Scientist: The target is a DUF306 domain-containing protein from an unclassified Luteibacter: MPPRLPGRSAGIEPWMVGYWKVSKNEDPLPPDTFGIEADGTYIMQGINCRMEVRGRAHVFDEEIFTRLILPGKGPIGFILKPDGQGNLTFTSTRTQRNAIYSKLPENPCPNGAIA

The starting nanobody, numbered sequentially along its chain, is: QVQLVESGGGLVQAGGSLRLSCAVSGRTSRPITVGWFRQAPGKEREFVATIDLPFDDTLYADSVKGRFTISRDTAKNMVFLQMNSLKIEDTALYYCAVLLRYSGVPNREPSEYDYWGQGTQVTVSS

Backbone model:
């Protein structure tokens, strides 16, 4: 019988794993790049690797739900939706603005955040 | 559609403990918030605790911090409220509620919740 409550398994599929770069951003909230690991780790990265915040990702109905704690601000989360063309999209419920992410060949910040 | 049934209420002496259960049925294939609220006679319904699933982040009203613990059992589709060190002021009808809209911000407002149980009575006596 399928579970009625969301389970603890992240549900990350292989195509989701890796690093993603914004190609269009109309909303200042989404990160410049982010990473997704197979275990459900979400890694928010700032421009020029100036920031890194780790959180969690879970998949439901092929959409990626993220959750992280922003330093000094508290919890925040996003929903990333596949566009059917190899990209992920985010639409702000506040502003109706979009961000589109395309997959990168590798981690753009392999040494973490740069002070 | 989501249906909620609370249980575990009853009469307990001050300083005692109870565990409330919320059985969740229907499909919840998206992240949800499950909340406990309470309403004492003559008072408005007030926030007690929430748990955001699947991430298990929790939030508590100041009046219950350190005494109450919200948790879940995914295999049984249950959310629990463990209530320790009960006080007469904890006497109320306790409700379980579900918020289906995903948000990165904790939600304490009863009006934002989509589904409600019928409540279970907790009565704390001296």
């Amino acid at each position: 019988m399928p579970p009625r409550l969301p389970g603890r398994s992240a549900g990350i599929e292989p195509w989701m794993v890796g690093y993603w770069k914004v190609s269009k951003n109309e909303d200042p909230l989404p990160p410049d790049t982010f990473g997704i690991e197979a275990d459900g780790t979400y890694i928010m990265q700032g421009i020029n690797c100036r920031m890194e915040v780790r959180g969690r990702a879970h998949v439901f109905d092929e959409e990626i739900f993220t959750r992280l704690i922003l330093p000094g601000k508290g919890p925040i989360g996003f929903i990333l939706k596949p566009d059917g063309q190899g990209n992920l999209t985010f639409t702000s419920t506040r502003t109706q603005r979009n961000a589109i992410y395309s997959k990168l060949p590798e981690n753009p910040c392999p040494n973490g955040a740069i002070a | 559609q989501v249906q909620l049934v609370e249980s575990g209420g009853g009469l307990v002496q001050a300083g005692g403990s109870l565990r409330l259960s919320c059985a969740v049925s229907g499909r919840t294939s998206r992240p949800i918030t499950v909340g406990w609220f309470r309403q004492a006679p003559g008072k408005e319904r007030e926030f007690v605790a929430t748990i955001d699933l699947p991430f298990d982040d929790t939030l508590y009203a100041d009046s219950v911090k350190g005494r109450f613990t919200i948790s879940r059992d995914t295999a049984k589709n249950m959310v629990f409220l463990q209530m320790n060190s009960l006080k007469i002021e904890d006497t109320a009808l306790y409700y379980c509620a579900v918020l289906l809209r995903y948000s990165g911000v904790p939600n304490r407002e009863p009006s934002e919740y989509d589904y409600w149980g019928q409540g279970t009575q907790v009565t704390v006596s001296s």

Colleague: All the structures and outcomes here are computed predictions about the binding interface, not measurements.

Scientist: The binder's F55, in CDR2, lies against target R56, H58 and R67, with a backbone hydrogen bond to R56. True or false: F55L would outperform the starting design, our reference.

Colleague: False, it is predicted to underperform, and it has no reliable pose. Leucine is still hydrophobic, but probably cannot replace a flat ring among arginine and histidine side chains.

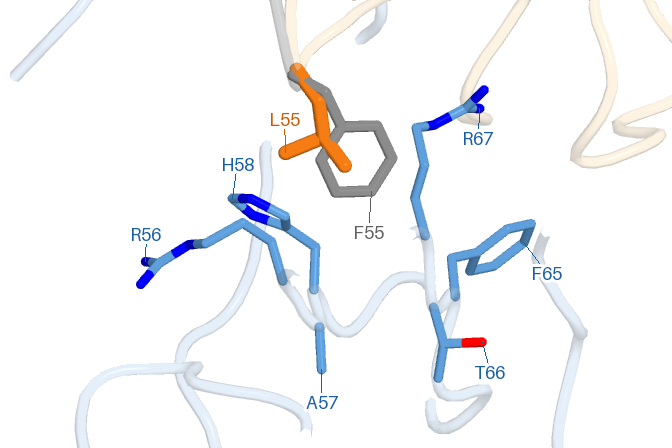
F55L near target R56, H58, F65 and R67, with the old side chain gray, the new one orange and target residues blue. These views use one predicted model apiece and draw its polar contacts as dashes; the discussion ignores those that don't recur across predictions.

Scientist: In CDR1, R30 forms a salt bridge with target E63 and touches F65, while P31 meets target F60 and F65. In CDR2, L53 touches target L5 and P6. Would you expect R30K+P31M+L53G to destabilise the complex?

Colleague: Yes, the complex is likely destabilised, and the binder's placement becomes uncertain. Losing a proline and adding a glycine may loosen both loops, though no single swap can be blamed.

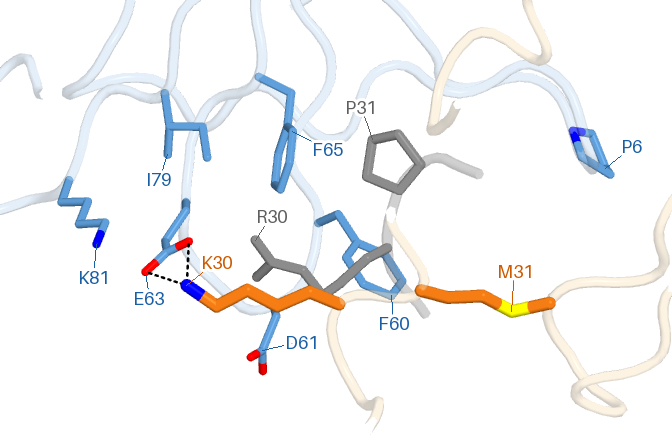
R30K and P31M near target F60, E63 and F65.

Scientist: Next is R30S+P54R+Y102F. Besides R30, this changes P54 in CDR2, which touches target P6, H58 and F60, and Y102 in CDR3, which covers target F65, G77 and I79 and hydrogen-bonds to the T66 backbone. Is binding impaired?

Colleague: Yes, the predicted impairment is severe, with no trustworthy pose. The candidate gives up a salt-bridging residue and a hydroxyl, and puts a long cation at a largely nonpolar site. Any of these could contribute.

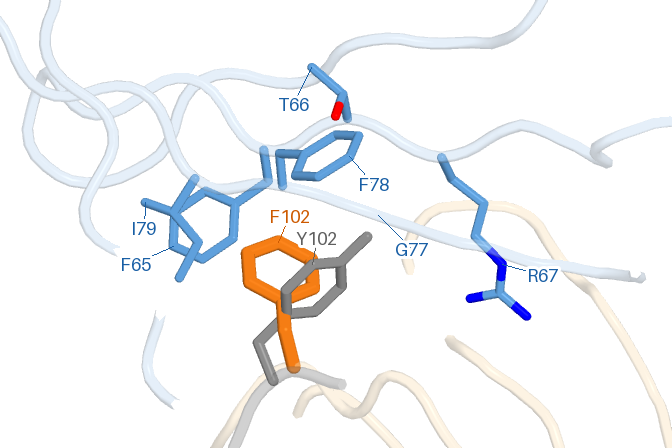
Y102F near target F65, T66 and I79, with the variant laid onto the earlier design's pose.

Scientist: Imagine changing only the binder's F55, the ring against target R56, H58 and R67. How would the affinity of F55T compare?

Colleague: Predicted affinity is much lower than the reference's, and no convincing pose emerges. Threonine is smaller and more polar than leucine, so it probably covers even less of that surface.

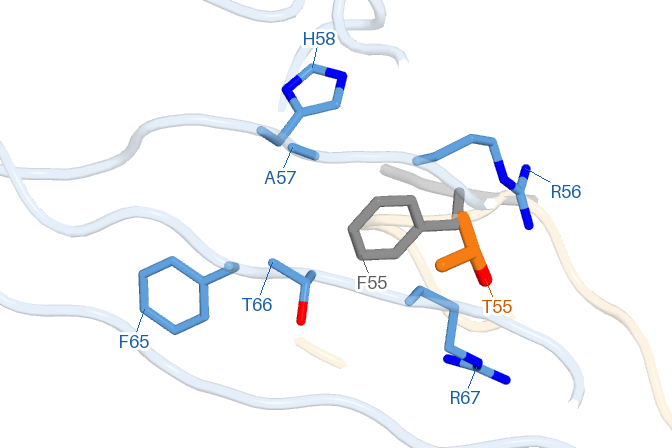
F55T near target R56, H58 and R67, with the variant laid onto the earlier design's pose.

Scientist: I32, in CDR1, touches target P6. True or false: I32K would outperform the reference.

Colleague: True, it is predicted to bind better, and becomes the reference. The pose shifts and K32 lies against target F60 and F65, which the binder's P31 leaves. Binder R30 gains contact with target D61 and L53 with F60, while P54 gains a backbone hydrogen bond to target R8. Lysine's long carbon chain may suit those rings while its charge stays in water.

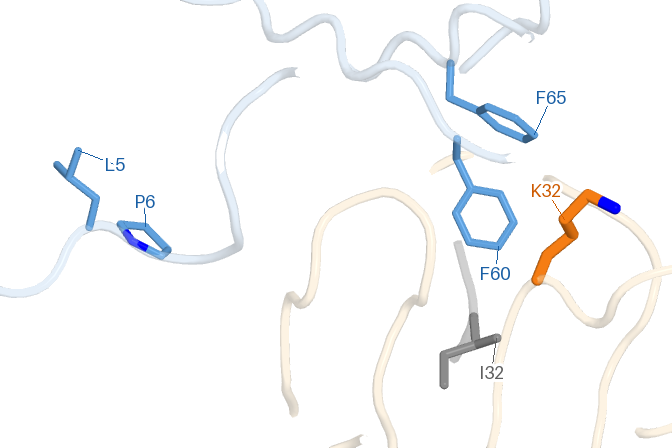
I32K near target P6, F60 and F65.

Scientist: The binder's Y102 now covers target F65, G77, F78 and I79 and still hydrogen-bonds to the T66 backbone. Would you expect Y102L to destabilise the complex?

Colleague: Yes, it is likely strongly destabilised, and the pose cannot be trusted. Leucine has neither ring nor hydroxyl, and may be too short to span this hydrophobic patch on the target's strands.

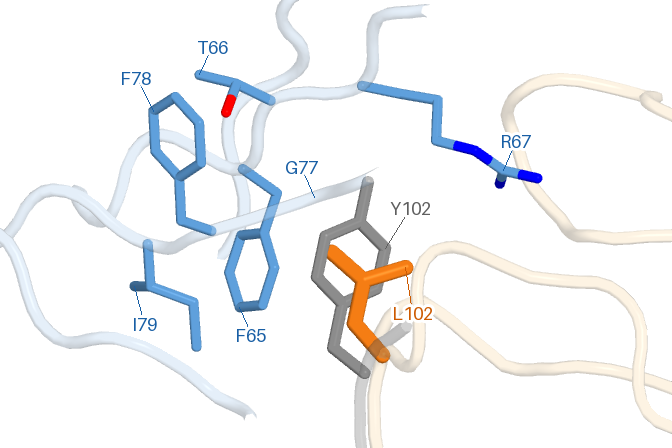
Y102L near target F65, G77, F78 and I79.

Scientist: T33, in CDR1, has no persistent contact with the target. Is binding impaired by T33S?

Colleague: Not at all, predicted binding is enhanced, so the reference now carries I32K+T33S. Serine makes no lasting contact either, so contacts don't explain the gain. Removing a methyl group might let the loop settle differently.

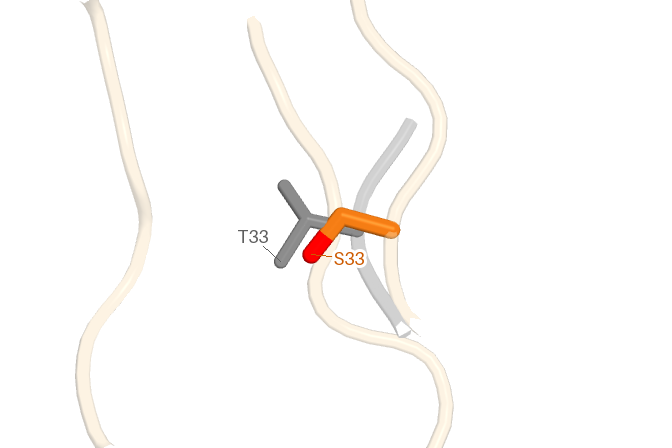
T33S, with no target residue close enough to be drawn.

Scientist: E109, in CDR3, also lacks a steady target contact. Imagine a binder differing from the reference only by E109G. How would its affinity compare?

Colleague: Predicted affinity is comparable, and the reference stays. Glycine doesn't engage the target either, so this glutamate seems to contribute little.

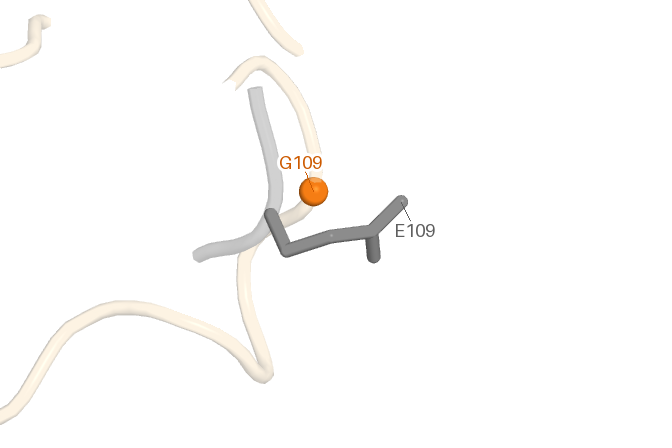
E109G, with no target residue near enough to show.

Scientist: The binder's L53 now rests against target F60. True or false: L53Y would outperform the reference.

Colleague: False, it is predicted to do far worse. Tyrosine still touches F60, but the pose shifts. Despite new contacts elsewhere, binder D52 and D56 lose their salt bridges to target R67 and R8, and P54 loses its backbone hydrogen bond to target H58. The larger ring probably pushes CDR2 out of register.

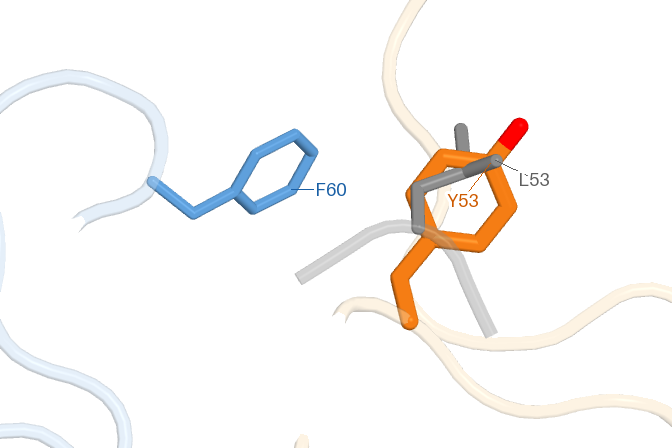
L53Y beside target F60.

Scientist: Binder R30 touches target F60, D57 in CDR2 forms salt bridges with target R56 and R67, and Y102 covers the patch around target F65 and I79. Would you expect R30H+D57E+Y102G to destabilise the complex?

Colleague: Yes, likely by a large margin, and no dependable pose remains. Removing the ring at 102 is a plausible cause, given Y102L, but the other swaps aren't tested alone.

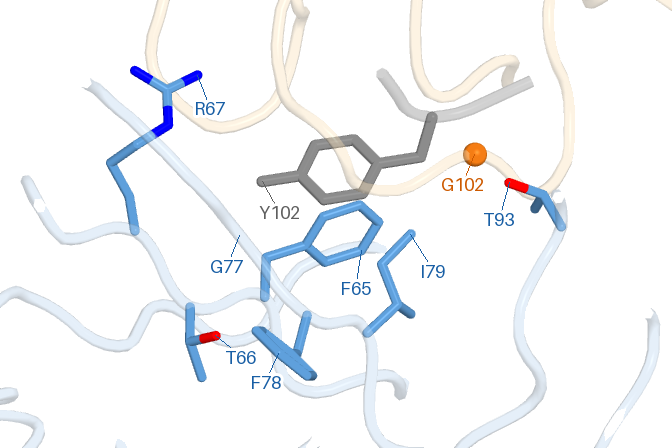
Y102G near target F65, G77, F78 and I79.

Scientist: The binder's P54 sits against target F60 and F65, with backbone hydrogen bonds to R8 and H58. Is binding impaired by P54L?

Colleague: Yes, heavily, in the prediction. Leucine keeps the ring contacts and the H58 bond and also touches target P6 and H58, but the R8 bond goes. The pose shifts, moving binder L53 from target F60 to L5. Proline's compact, rigid shape probably holds the loop in place, which extra hydrophobic contact cannot make up for.

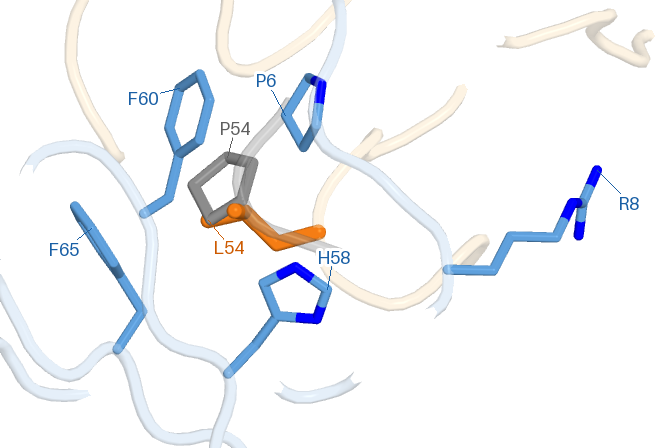
P54L near target P6, R8, H58, F60 and F65.

Scientist: In the current reference, binder F55 touches target R56, A57, H58, F65, T66 and R67. Imagine F55L on this background. How would affinity compare?

Colleague: Predicted affinity is again lower. Leucine keeps much of the site and makes a backbone hydrogen bond to target R56, but no longer reaches A57 or T66. That supports the idea that the site needs a broad ring.

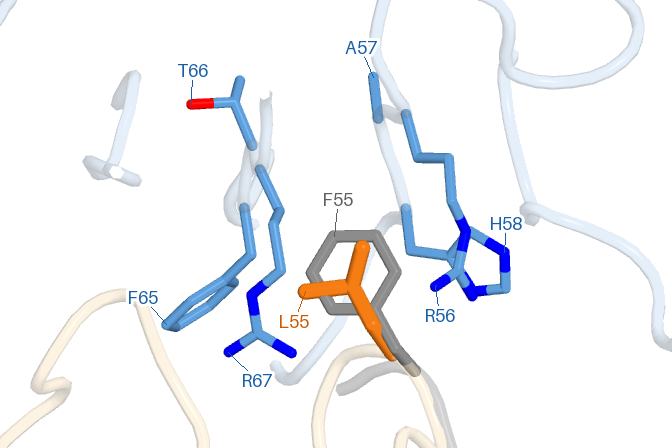
F55L near target R56, A57, H58, F65, T66 and R67.

Scientist: Consider P54R+F55N+G104A. Binder P54 and F55 hold the surface around target H58 and F65, and G104, in CDR3, has a backbone hydrogen bond to target R67. True or false: this candidate would outperform the reference.

Colleague: False, it is predicted to fall far short, with no credible pose. Positions 54 and 55 are each sensitive alone, so making both polar probably hurts. The effect of G104A can't be separated out.

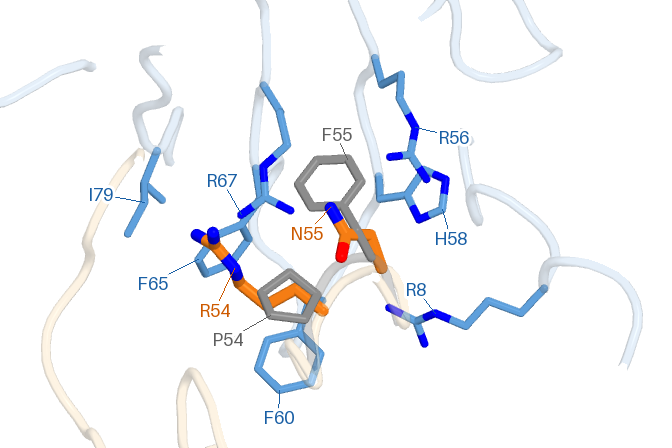
F55N and P54R near target R8, R56, H58, F60, F65 and R67, with the variant laid onto the earlier design's pose.

Scientist: D52, in CDR2, forms a salt bridge with target R67. Would you expect D52E to destabilise the complex?

Colleague: Yes, it is likely destabilised. Glutamate keeps the charge yet makes no steady target contact. The pose shifts, and although some contacts form elsewhere, binder D56 loses its bridge to target R8 and P54 its bond to target H58. The extra methylene probably misplaces the carboxylate.

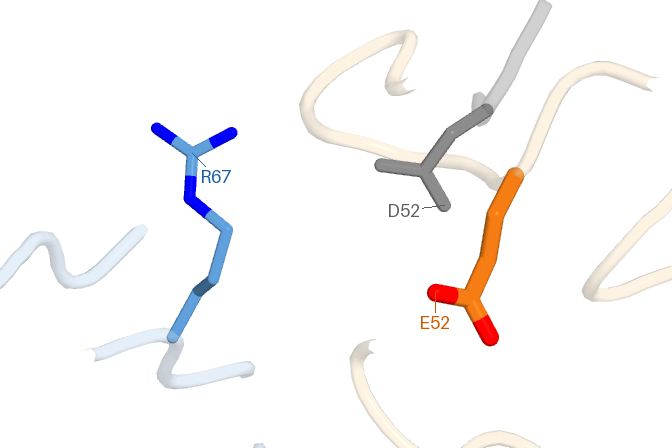
D52E beside target R67.

Scientist: The binder's D57 pairs with target R56 and R67. Is binding impaired by D57W?

Colleague: Yes, the modelled loss is large. Tryptophan lies against R67 but cannot form salt bridges. Binder D52 and G104 also lose their bonds to that arginine, although S103 gains a backbone bond to target G77. These arginines seem to need a negative partner here more than a ring.

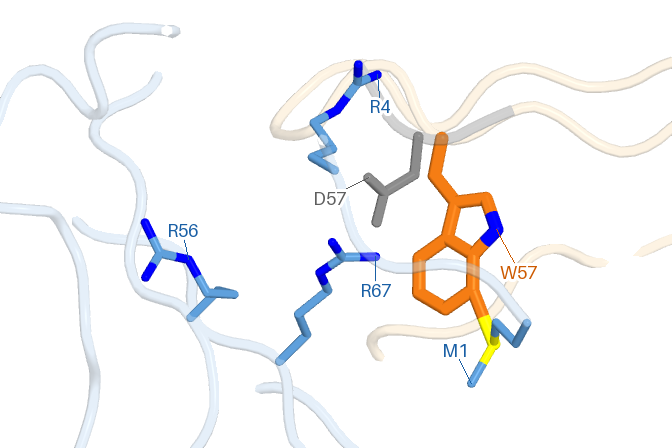
D57W near target R56 and R67.

Scientist: Binder K32 touches target F65, Y102 covers the F65 and I79 patch and bonds to target T66, and N107 in CDR3 has no steady contact. Imagine K32Y+Y102F+N107L. How would affinity compare?

Colleague: Predicted affinity is much lower. F102 keeps the patch and touches target R67, without the T66 hydrogen bond, while neither Y32 nor L107 holds on to the target. The pose shifts, and binder P54 loses target F65 and its bond to H58. Losing the lysine may matter, but the swaps aren't isolated.

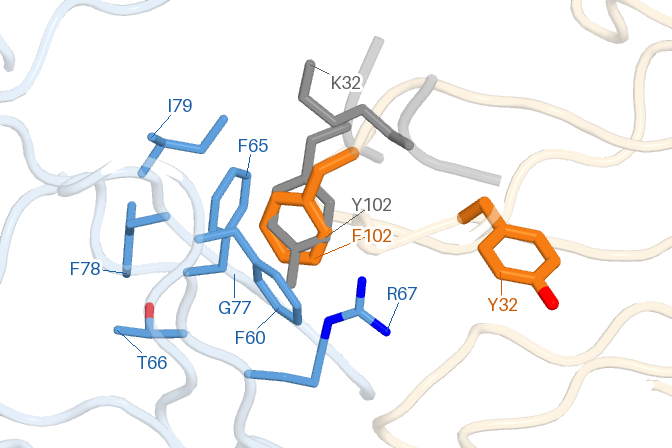
Y102F and K32Y near target F60, F65, R67 and I79.

Scientist: Binder F55 spans the strand surface around target H58, D56 in CDR2 pairs with target R8, and Y102 covers the patch around target I79. True or false: F55T+D56Y+Y102N would outperform the reference.

Colleague: False, predicted binding is far weaker and the pose is unresolved. Both aromatic anchors and a salt-bridging acid go together. F55T already does badly alone on the starting design, so this says little about D56Y.

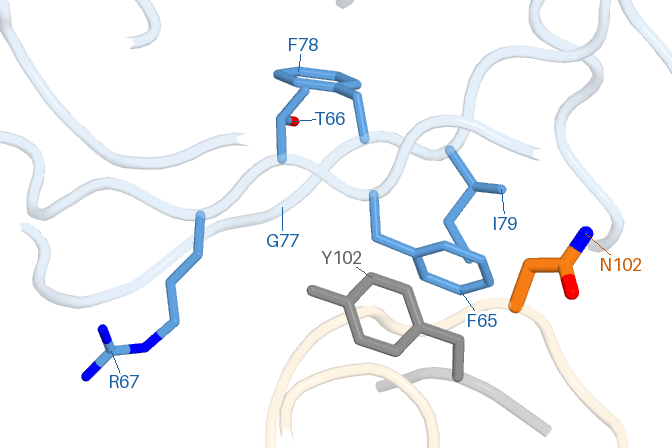
Y102N near target F65, T66, G77 and I79.

Scientist: In CDR3, Y102 covers that same patch and bonds to the target's T66 backbone, P106 only grazes target R67, and E109 has no steady contact. Would you expect Y102F+P106L+E109G to destabilise the complex?

Colleague: No, the complex is likely stabilised, and this becomes the reference. F102 loses the hydrogen bond but lies against target F65, T66, R67, G77, F78 and I79. L106 still only brushes R67, and G109 stays out of contact. The backbone bond to R67 passes from binder G104 to S103, suggesting a small loop adjustment. The hydroxyl appears dispensable here, but no swap can take sole credit, and E109G alone is neutral.

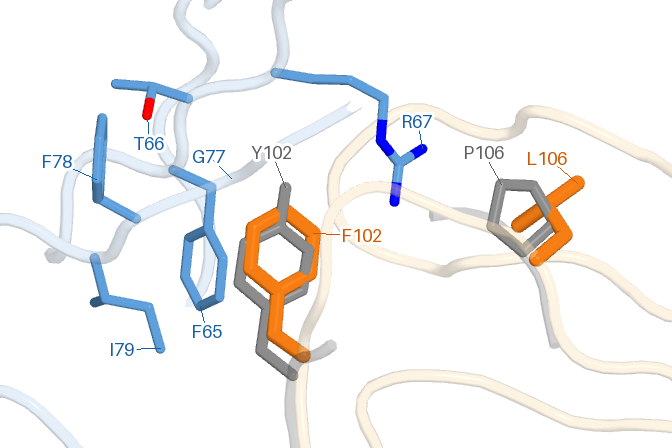
Y102F and P106L near target F65, T66, R67, G77, F78 and I79.

Scientist: Which design is best overall?

Colleague: The one carrying I32K+T33S+Y102F+P106L+E109G. It is predicted to bind far better than the start, with a confidently modelled interface: QVQLVESGGGLVQAGGSLRLSCAVSGRTSRPKSVGWFRQAPGKEREFVATIDLPFDDTLYADSVKGRFTISRDTAKNMVFLQMNSLKIEDTALYYCAVLLRFSGVLNRGPSEYDYWGQGTQVTVSS

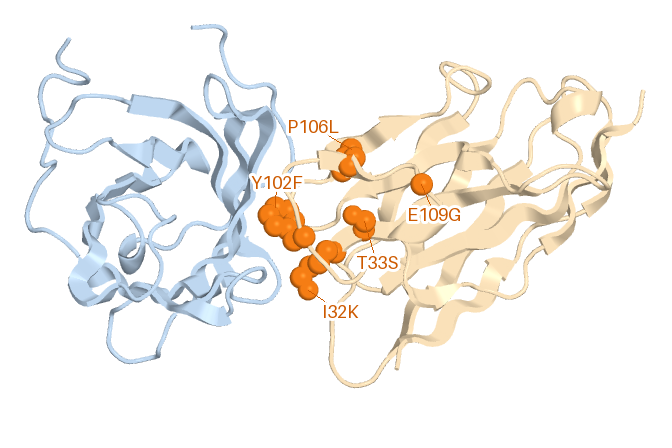
The whole final complex, with the target pale blue, the binder pale orange and side chains that differ from the start as orange spheres.

Scientist: What does this target want from a binder?

Colleague: The predictions favor aromatic anchors on its strands: phenylalanine at binder position 55, against target R56, H58 and R67, and phenylalanine or tyrosine at 102, over target F65, G77, F78 and I79. Around target F60 and F65, they favor the binder's compact L53 and P54 and its long, flexible K32. Serine is preferred to threonine at binder position 33, for unclear reasons.

They also favor aspartates facing the target's arginines: binder D52 with R67, D57 with R56 and R67, and D56 with R8, though D56 is never changed alone.

The swaps to avoid, by these predictions, are those that replace either anchor with a smaller, nonaromatic side chain, add bulk at 53 or 54, lengthen the acid at 52, or trade the acid at 57 for a bulky neutral ring.